# Shaping an antibody Fv against a Pseudomonas transcriptional regulator

The target is a helix-turn-helix transcriptional regulator from Pseudomonas, possibly a single domain of it.

Target sequence: VFAALDEHPDALRRDDALYGLVATLAEVCQPWPSRGRVDFGAALRAREYLEDNLDQAVTLDDLARCAGRDRWSLSRDFRAYFGTSPHRYQTLRRLDRVRLQVRLGVGLVQAAVEAGFYDQSHMTRHFRQAFGIAPARWFTGLAAAPGSPGLGGGSRPER

Starting Fv, with heavy (HC) and light (LC) chains: VH: QVQLVQSGAEVKKPGSSVKVSCKASGYTFTDFVISWVRQAPGQGLEYLGYIQTRNGVTNYNDKFKGRVTITADKSTSTAYMELSSLRSEDTAVYYCARDSQSKDYNGMDVWGQGTMVTVSS VL: DVVMTQSPLSLPVTLGQPASISCRSSQSLLGDFGYTELYWFQQRPGQSPRRLIYKVSNRASGVPDRFSGSGSGTDFTLKISRVEAEDVGVYYCMQSLEGPTTFGQGTKLEIK

Predicted complex (target, then binder):
Amino acid sequence: VFAALDEHPDALRRDDALYGLVATLAEVCQPWPSRGRVDFGAALRAREYLEDNLDQAVTLDDLARCAGRDRWSLSRDFRAYFGTSPHRYQTLRRLDRVRLQVRLGVGLVQAAVEAGFYDQSHMTRHFRQAFGIAPARWFTGLAAAPGSPGLGGGSRPER
Amino acid sequence: QVQLVQSGAEVKKPGSSVKVSCKASGYTFTDFVISWVRQAPGQGLEYLGYIQTRNGVTNYNDKFKGRVTITADKSTSTAYMELSSLRSEDTAVYYCARDSQSKDYNGMDVWGQGTMVTVSS
Amino acid sequence: DVVMTQSPLSLPVTLGQPASISCRSSQSLLGDFGYTELYWFQQRPGQSPRRLIYKVSNRASGVPDRFSGSGSGTDFTLKISRVEAEDVGVYYCMQSLEGPTTFGQGTKLEIK
């Protein structure tokens, strides 16, 4: 499950599945959060903060203060819950935002900057690390590959 | 001017406790972490723990396991470190340090003058 | 805990000559936000520690440019290009990537 956030093109869908699993486990396993165990609540609060500030610079200490955890415990909690670091999580979510914006017709340069990357090159390095190919090839190959989301297919602009 | 001023030297007997204060001035106390580090005579530096001064969240070095308590009083801009069940090997200079926790973590940028704690029978 | 190993532990140096202190960590200090969490401190005799270098190579304010830091991963070096009398003291590397924060053993620099 955790590897999916780092290595698979459908990271957003896997993130939703992960939430479903953890919510179910939390309902089943709710006796005590008090024994120095991983604090899934802190991880979820940190994720909410990252989502609300996706295009902003966010530090581990910002997350720790928000989550009510010390910085090292929060990093551990987050990795245990999401299978990746807070920074890697934010990067993957920014890449998802780039993918959405390009599907809506925004150019790669603009999409990268609006998602919070320094520039297109910065975004491309992370995109390649996450998906194994460059963004331009991804969008061209996505149109050709089986199971590719159709650009504009099934989606309705809300303007 | 950013400054951390610690309480004075202490002489203690084994089995007792000591509480060292660290008063901050020249900056917004709740924007930084206060870390505590000690140094036995002739020895290196050893981390004890820290406190997030805004919310009271602490982290302790497990080596001291239950003997260290770190607190902060926002109204006086003062952090405290208490070490209980003192032993002779706890004889050391105890330092507080402001720990930079911004997006560019810069590590213990301002140190107090140190407080000598001597544990002897 | 992350072990920080300094060498040498004692460093006699002639005034005006360069000095070099090595620090090795038991694991990579590259953090999740792309910074390597390695710091250098100087402690002059009878004084509190003073931050010299943060995040491998950045000189703290007021630190002379004869001090420089370098390294990556697990291997780091503090260099003093021309040692001056005021440089006498003990030098510590520190990591803050993993809790608890840990220090090297210290390197005592002396003028011979």

The target site includes helical residues D61, R65, R71, W72, R79 and H87, and loop residues T59, G68 to D70 and S85. Numbering is sequential along each chain, without an antibody scheme.

Nothing here is measured: all structures and outcomes are predictions. Each round compares a variant with the reference, the best design so far.

## Round 1

Would HC V33→D help or hurt the predicted interaction with the target? It helps greatly, and the variant becomes the reference.

With valine, the Fv has no reliably modelled placement. The aspartate in CDR-H1 forms a salt bridge with target R65, which probably anchors the complex despite the nearby negative charge of target D61.

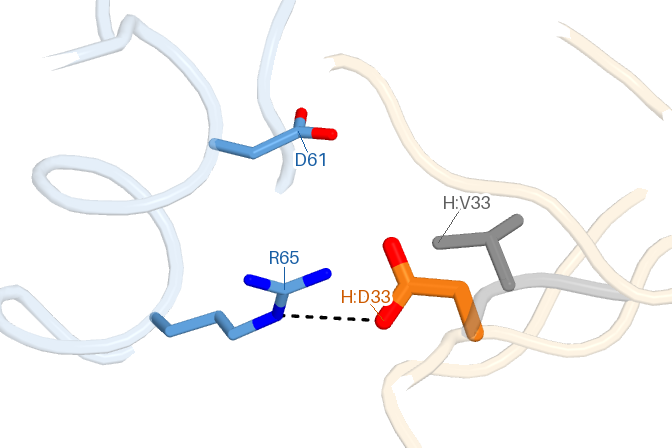
HC V33→D with target D61 and R65, showing the old side chain in gray, the new in orange and target residues in blue. Dashes in these pictures mark polar contacts in a single prediction; the description keeps to bonds found in a majority of the models.

## Round 2

Does HC Q101→Y / LC G99→A tighten or loosen the modelled complex? It loosens it, so neither mutation is kept.

In CDR-H3, glutamine grazes target T59 and D61, whereas tyrosine rests against D61. In CDR-L3, alanine firms up glycine's faint contact with target W72 and adds a backbone hydrogen bond to target R35. These added contacts do not explain the decline.

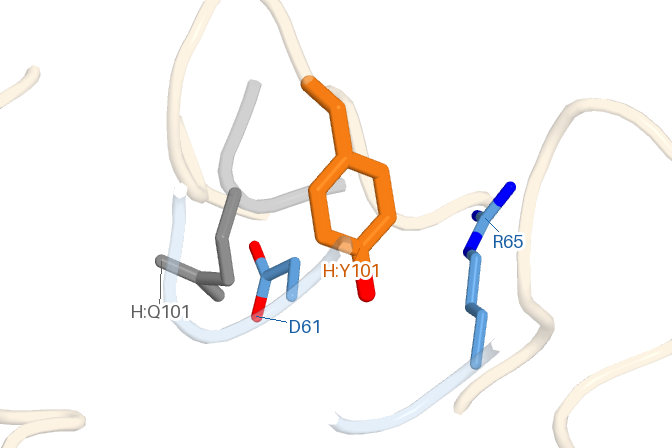
HC Q101→Y with target D61 and R65, the old binder overlaid on the new pose.

## Round 3

How does LC F33→D compare with the reference in predicted affinity? It matches closely, and the reference stays.

This CDR-L1 phenylalanine lies against target T59, L60, P86 and H87; aspartate keeps only H87. Hydrogen bonds from LC D32 to target S75 and LC S96 to target R71 disappear, perhaps offset by a new salt bridge from HC D99 to target R71.

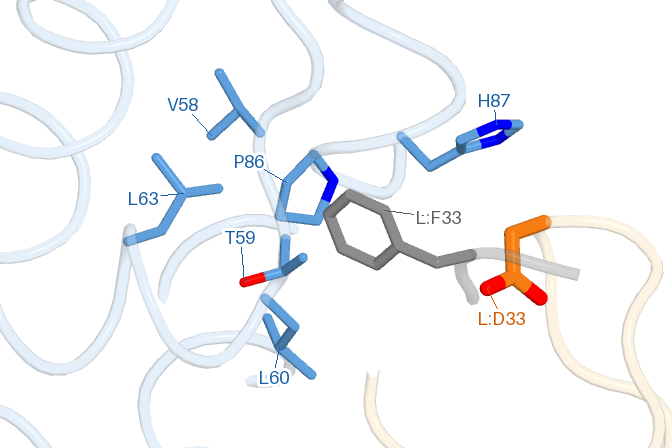
LC F33→D with target T59, L60, P86 and H87.

## Round 4

Would HC Y50→V help or hurt predicted binding? It hurts, so tyrosine stays.

The CDR-H2 tyrosine presses against target D70 and W72 and hydrogen-bonds to the backbone of target R71. Valine, short and lacking a hydroxyl, scarcely reaches W72. That loss apparently outweighs a new backbone hydrogen bond from HC Q101 to target R65.

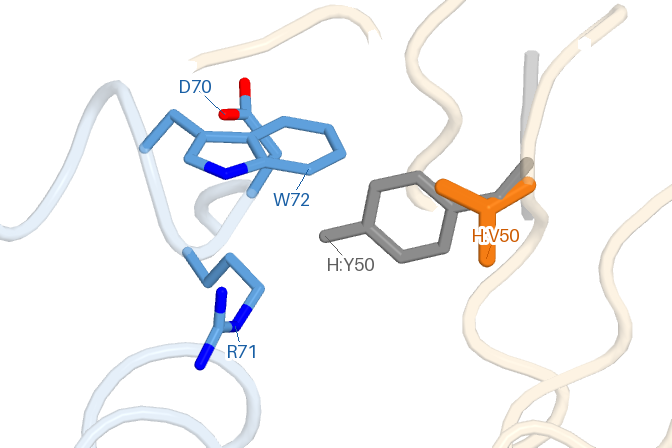
HC Y50→V with target D70, R71 and W72.

## Round 5

In the model, does HC S100→G tighten or loosen the complex? It tightens it, and the mutation joins the reference.

Both serine and glycine only brush target D61 and R65, although LC F33 gains contact with target V58. Glycine permits more backbone conformations and may let CDR-H3 settle better, but its own contacts offer no explanation.

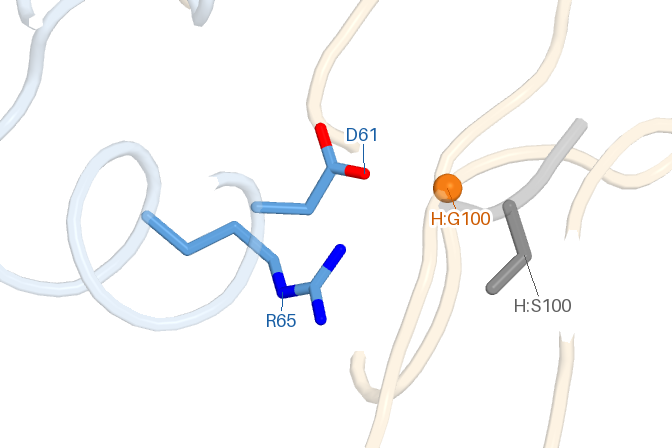
HC S100→G with target D61 and R65.

## Round 6

How does the computed affinity of LC F33→N compare with the reference? It is about equal, so the reference is unchanged.

Asparagine keeps target H87 but gives up the ring's contacts with target V58, T59, L60, L63 and P86. LC D32 also loses its hydrogen bond to target S75. The broad aromatic contact seems to bring little net benefit.

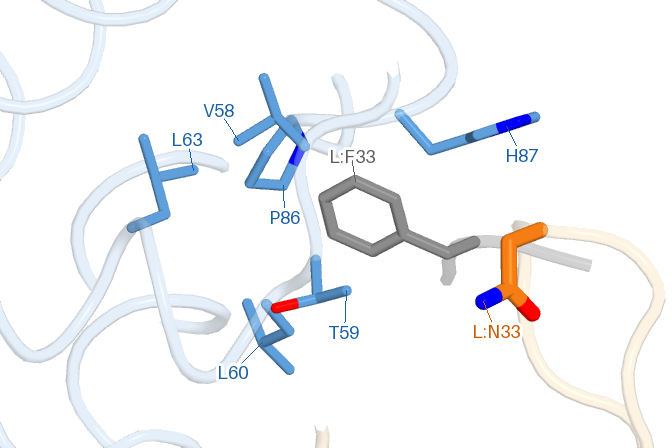
LC F33→N with target V58, T59, L60, L63, P86 and H87.

## Round 7

Would HC S102→N / LC L97→F help or hurt the predicted interaction? Neither, really, and the pair is dropped.

Asparagine in CDR-H3, like serine, only skims target T59, D62 and R65. In CDR-L3, leucine's backbone hydrogen bond to target W72 gives way to a glancing contact. That loss appears tolerable, as do the lost links from LC D32 to target S75 and LC F33 to target V58.

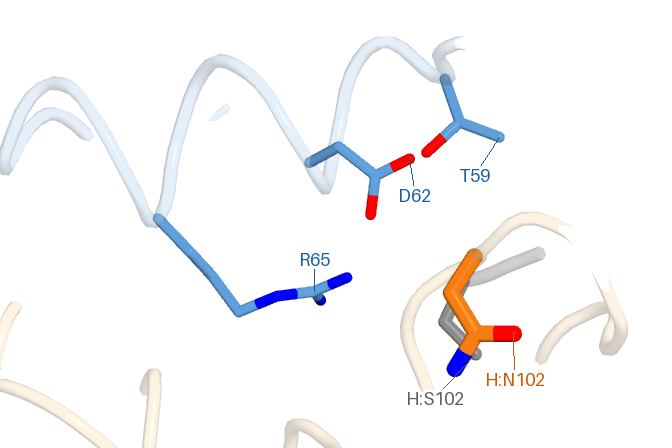
HC S102→N with target T59, D62 and R65.

## Round 8

Does HC Q101→D / LC F33→N tighten or loosen the modelled complex? It tightens it, and both mutations are carried forward.

Aspartate retains glutamine's backbone hydrogen bonds to target T59, D61 and R65 and its packing against T59, but trades packing against D61 for a close like charge. LC N33 again contacts only target H87. LC D32 loses its bond to target S75, and LC E37 its salt bridge to target R71.

Since LC F33→N alone is neutral, HC D101 probably supplies the gain. The contacts do not show why, though a negative charge may suit nearby target R65.

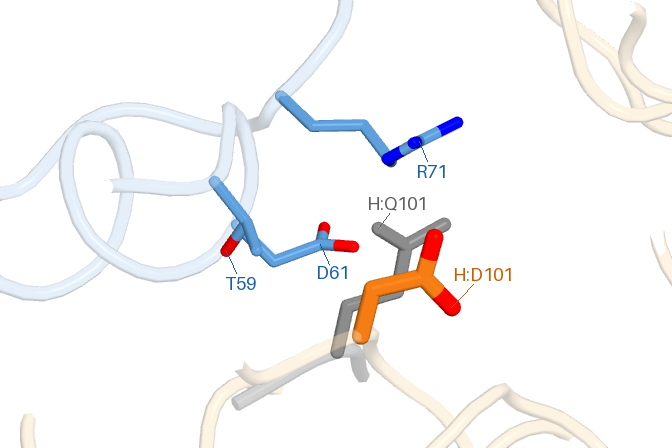
HC Q101→D with target T59, D61 and R71.

## Round 9

Where does LC E98→L stand against the reference in predicted affinity? It is roughly level and is not adopted.

The binder shifts, but leucine, like glutamate, hardly meets target W72. This CDR-L3 position seems too peripheral for the lost charge to matter.

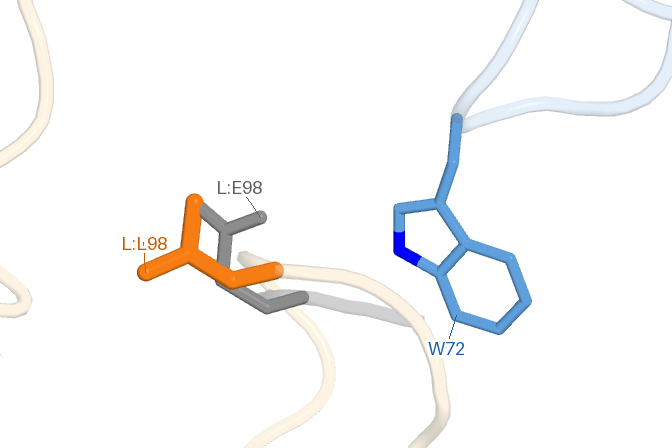
LC E98→L with target W72.

## Round 10

Would HC D101→K help or hurt computed binding? It hurts badly, so aspartate stays.

The backbone hydrogen bonds to target T59, D61 and R65 vanish, along with the packing against T59. Lysine only grazes these residues and target D62. Its length and positive charge near R65 may push the loop out of position.

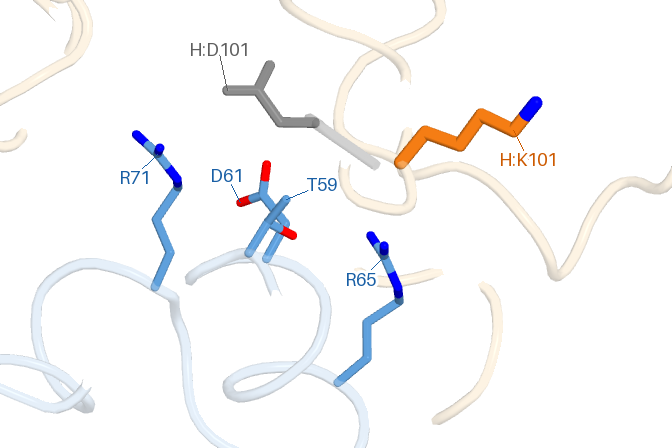
HC D101→K with target T59, D61, R65 and R71.

## Round 11

In the model, does HC D101→S / LC S96→G tighten or loosen the complex? It loosens it, and the reference stands.

HC S101 has only faint contact with target T59, D61 and R65, where aspartate makes backbone hydrogen bonds. In CDR-L3, glycine loses serine's backbone bond to target W72. Either loss could contribute, since side chains influence where the backbone sits.

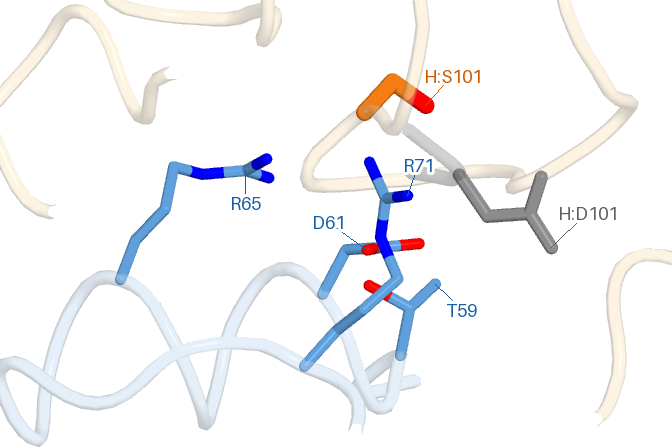
HC D101→S with target T59, D61, R65 and R71.

## Round 12

How does LC N33→S compare with the reference in expected affinity? It matches closely, and asparagine is retained.

Both residues rest against target H87. Phenylalanine and aspartate can do so too, suggesting that this contact asks little of the side chain.

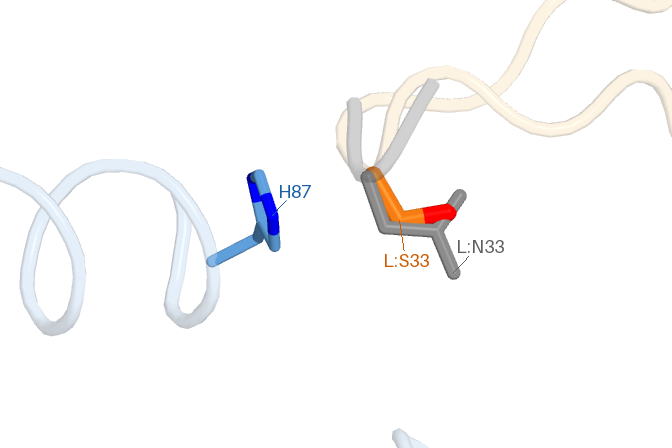
LC N33→S with target H87.

## Round 13

Would HC R54→V / LC N33→D help or hurt the predicted interaction? It hurts severely, and both are discarded.

The CDR-H2 arginine lightly touches target R65 and C66, while valine makes no lasting contact. LC D33 exchanges packing against target H87 for a hydrogen bond to the backbone of target L60. The binder shifts, separating HC D33 from target D61 and costing HC D101 its bond and packing with target T59.

Aspartate at LC 33 is tolerated in round 3, which casts suspicion on HC R54→V, but that mutation is never tested alone.

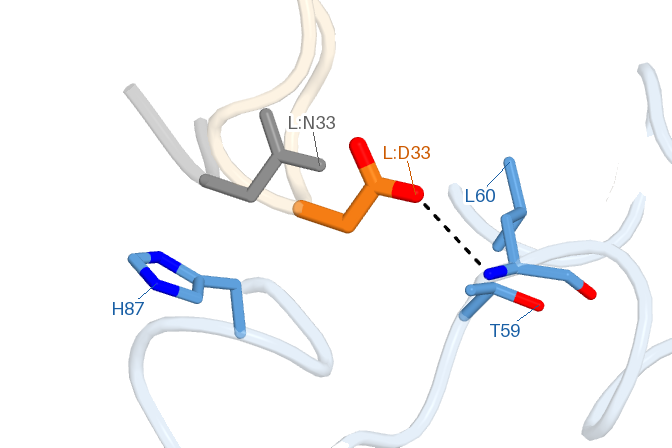
LC N33→D with target T59, L60 and H87.

## Round 14

Does HC D31→W tighten or loosen the computed complex? It loosens it, so the reference holds.

Either residue at this CDR-H1 position just brushes target R65. The cost appears indirect: HC D101 loses its backbone bonds to target T59 and D61 and its packing against T59, although HC G100 gains a backbone bond to target R65.

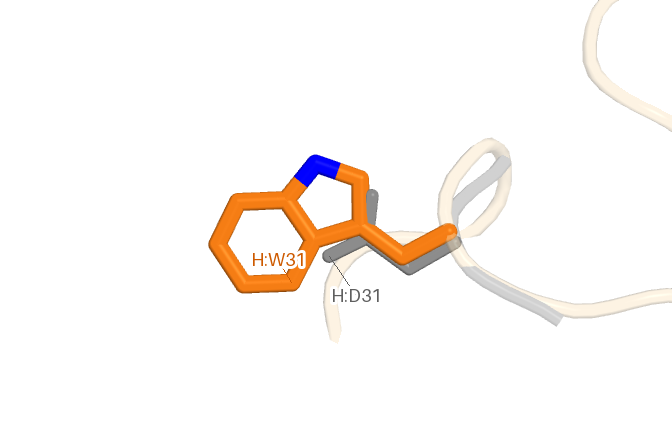
HC D31→W, with no target residue close enough to draw.

## Round 15

How does LC D32→N / LC N33→Q compare with the reference in predicted affinity? It falls far short and is set aside.

In the reference, LC D32 forms a salt bridge with target R79, lies against target S85 and makes a backbone hydrogen bond to target H87, which LC N33 also contacts. The variant cannot be placed reliably. Losing the charge that pairs with R79 is a plausible cause, given the tolerance at LC 33, but glutamine may contribute.

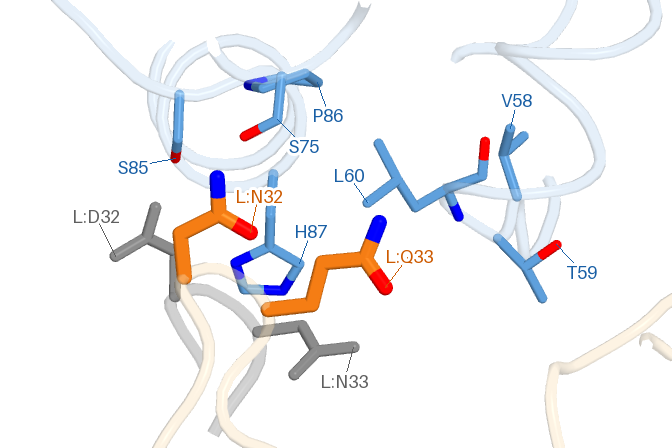
LC D32→N / LC N33→Q overlaid on the earlier design's pose, with target residues including S75, S85, P86 and H87.

## The final design

The best design is that of round 8, carrying HC V33→D / HC S100→G / HC Q101→D / LC F33→N. It is predicted to bind far better than the start, with moderate confidence in its modelled interface.

Final sequence: VH: QVQLVQSGAEVKKPGSSVKVSCKASGYTFTDFDISWVRQAPGQGLEYLGYIQTRNGVTNYNDKFKGRVTITADKSTSTAYMELSSLRSEDTAVYYCARDGDSKDYNGMDVWGQGTMVTVSS VL: DVVMTQSPLSLPVTLGQPASISCRSSQSLLGDNGYTELYWFQQRPGQSPRRLIYKVSNRASGVPDRFSGSGSGTDFTLKISRVEAEDVGVYYCMQSLEGPTTFGQGTKLEIK

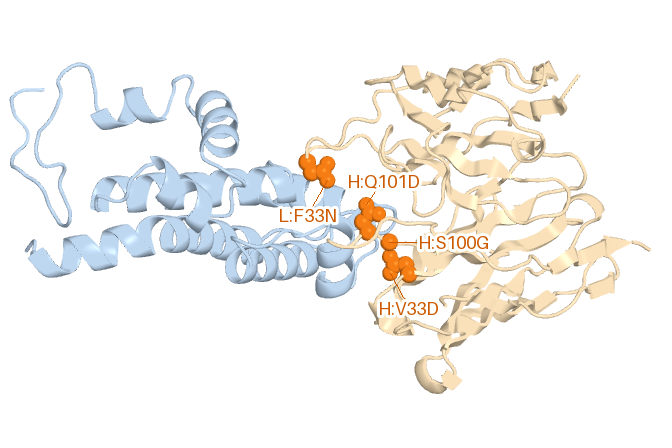
The final complex, with the target pale blue, the binder pale orange and side chains that differ from the start as orange spheres.

## What this target wants

Around target T59, D61 and R65, the predictions favor aspartates at HC 33 and HC 101, with glycine at HC 100. Against target D70 and W72 they favor tyrosine at HC 50. HC Y47, Q52, N55, V57 and N59 add contacts from target R65 to W72, while LC S96 and L97 make backbone bonds to W72. Opposite target R79, an acidic LC 32 appears preferable.

LC 33 accepts phenylalanine or small polar residues, and LC 98 glutamate or leucine. The predictions argue against valine at HC 33 or HC 50, lysine at HC 101 and tryptophan at HC 31. On the less certain evidence of paired mutations, they also favor keeping HC R54 and LC S96 and avoiding tyrosine or serine at HC 101.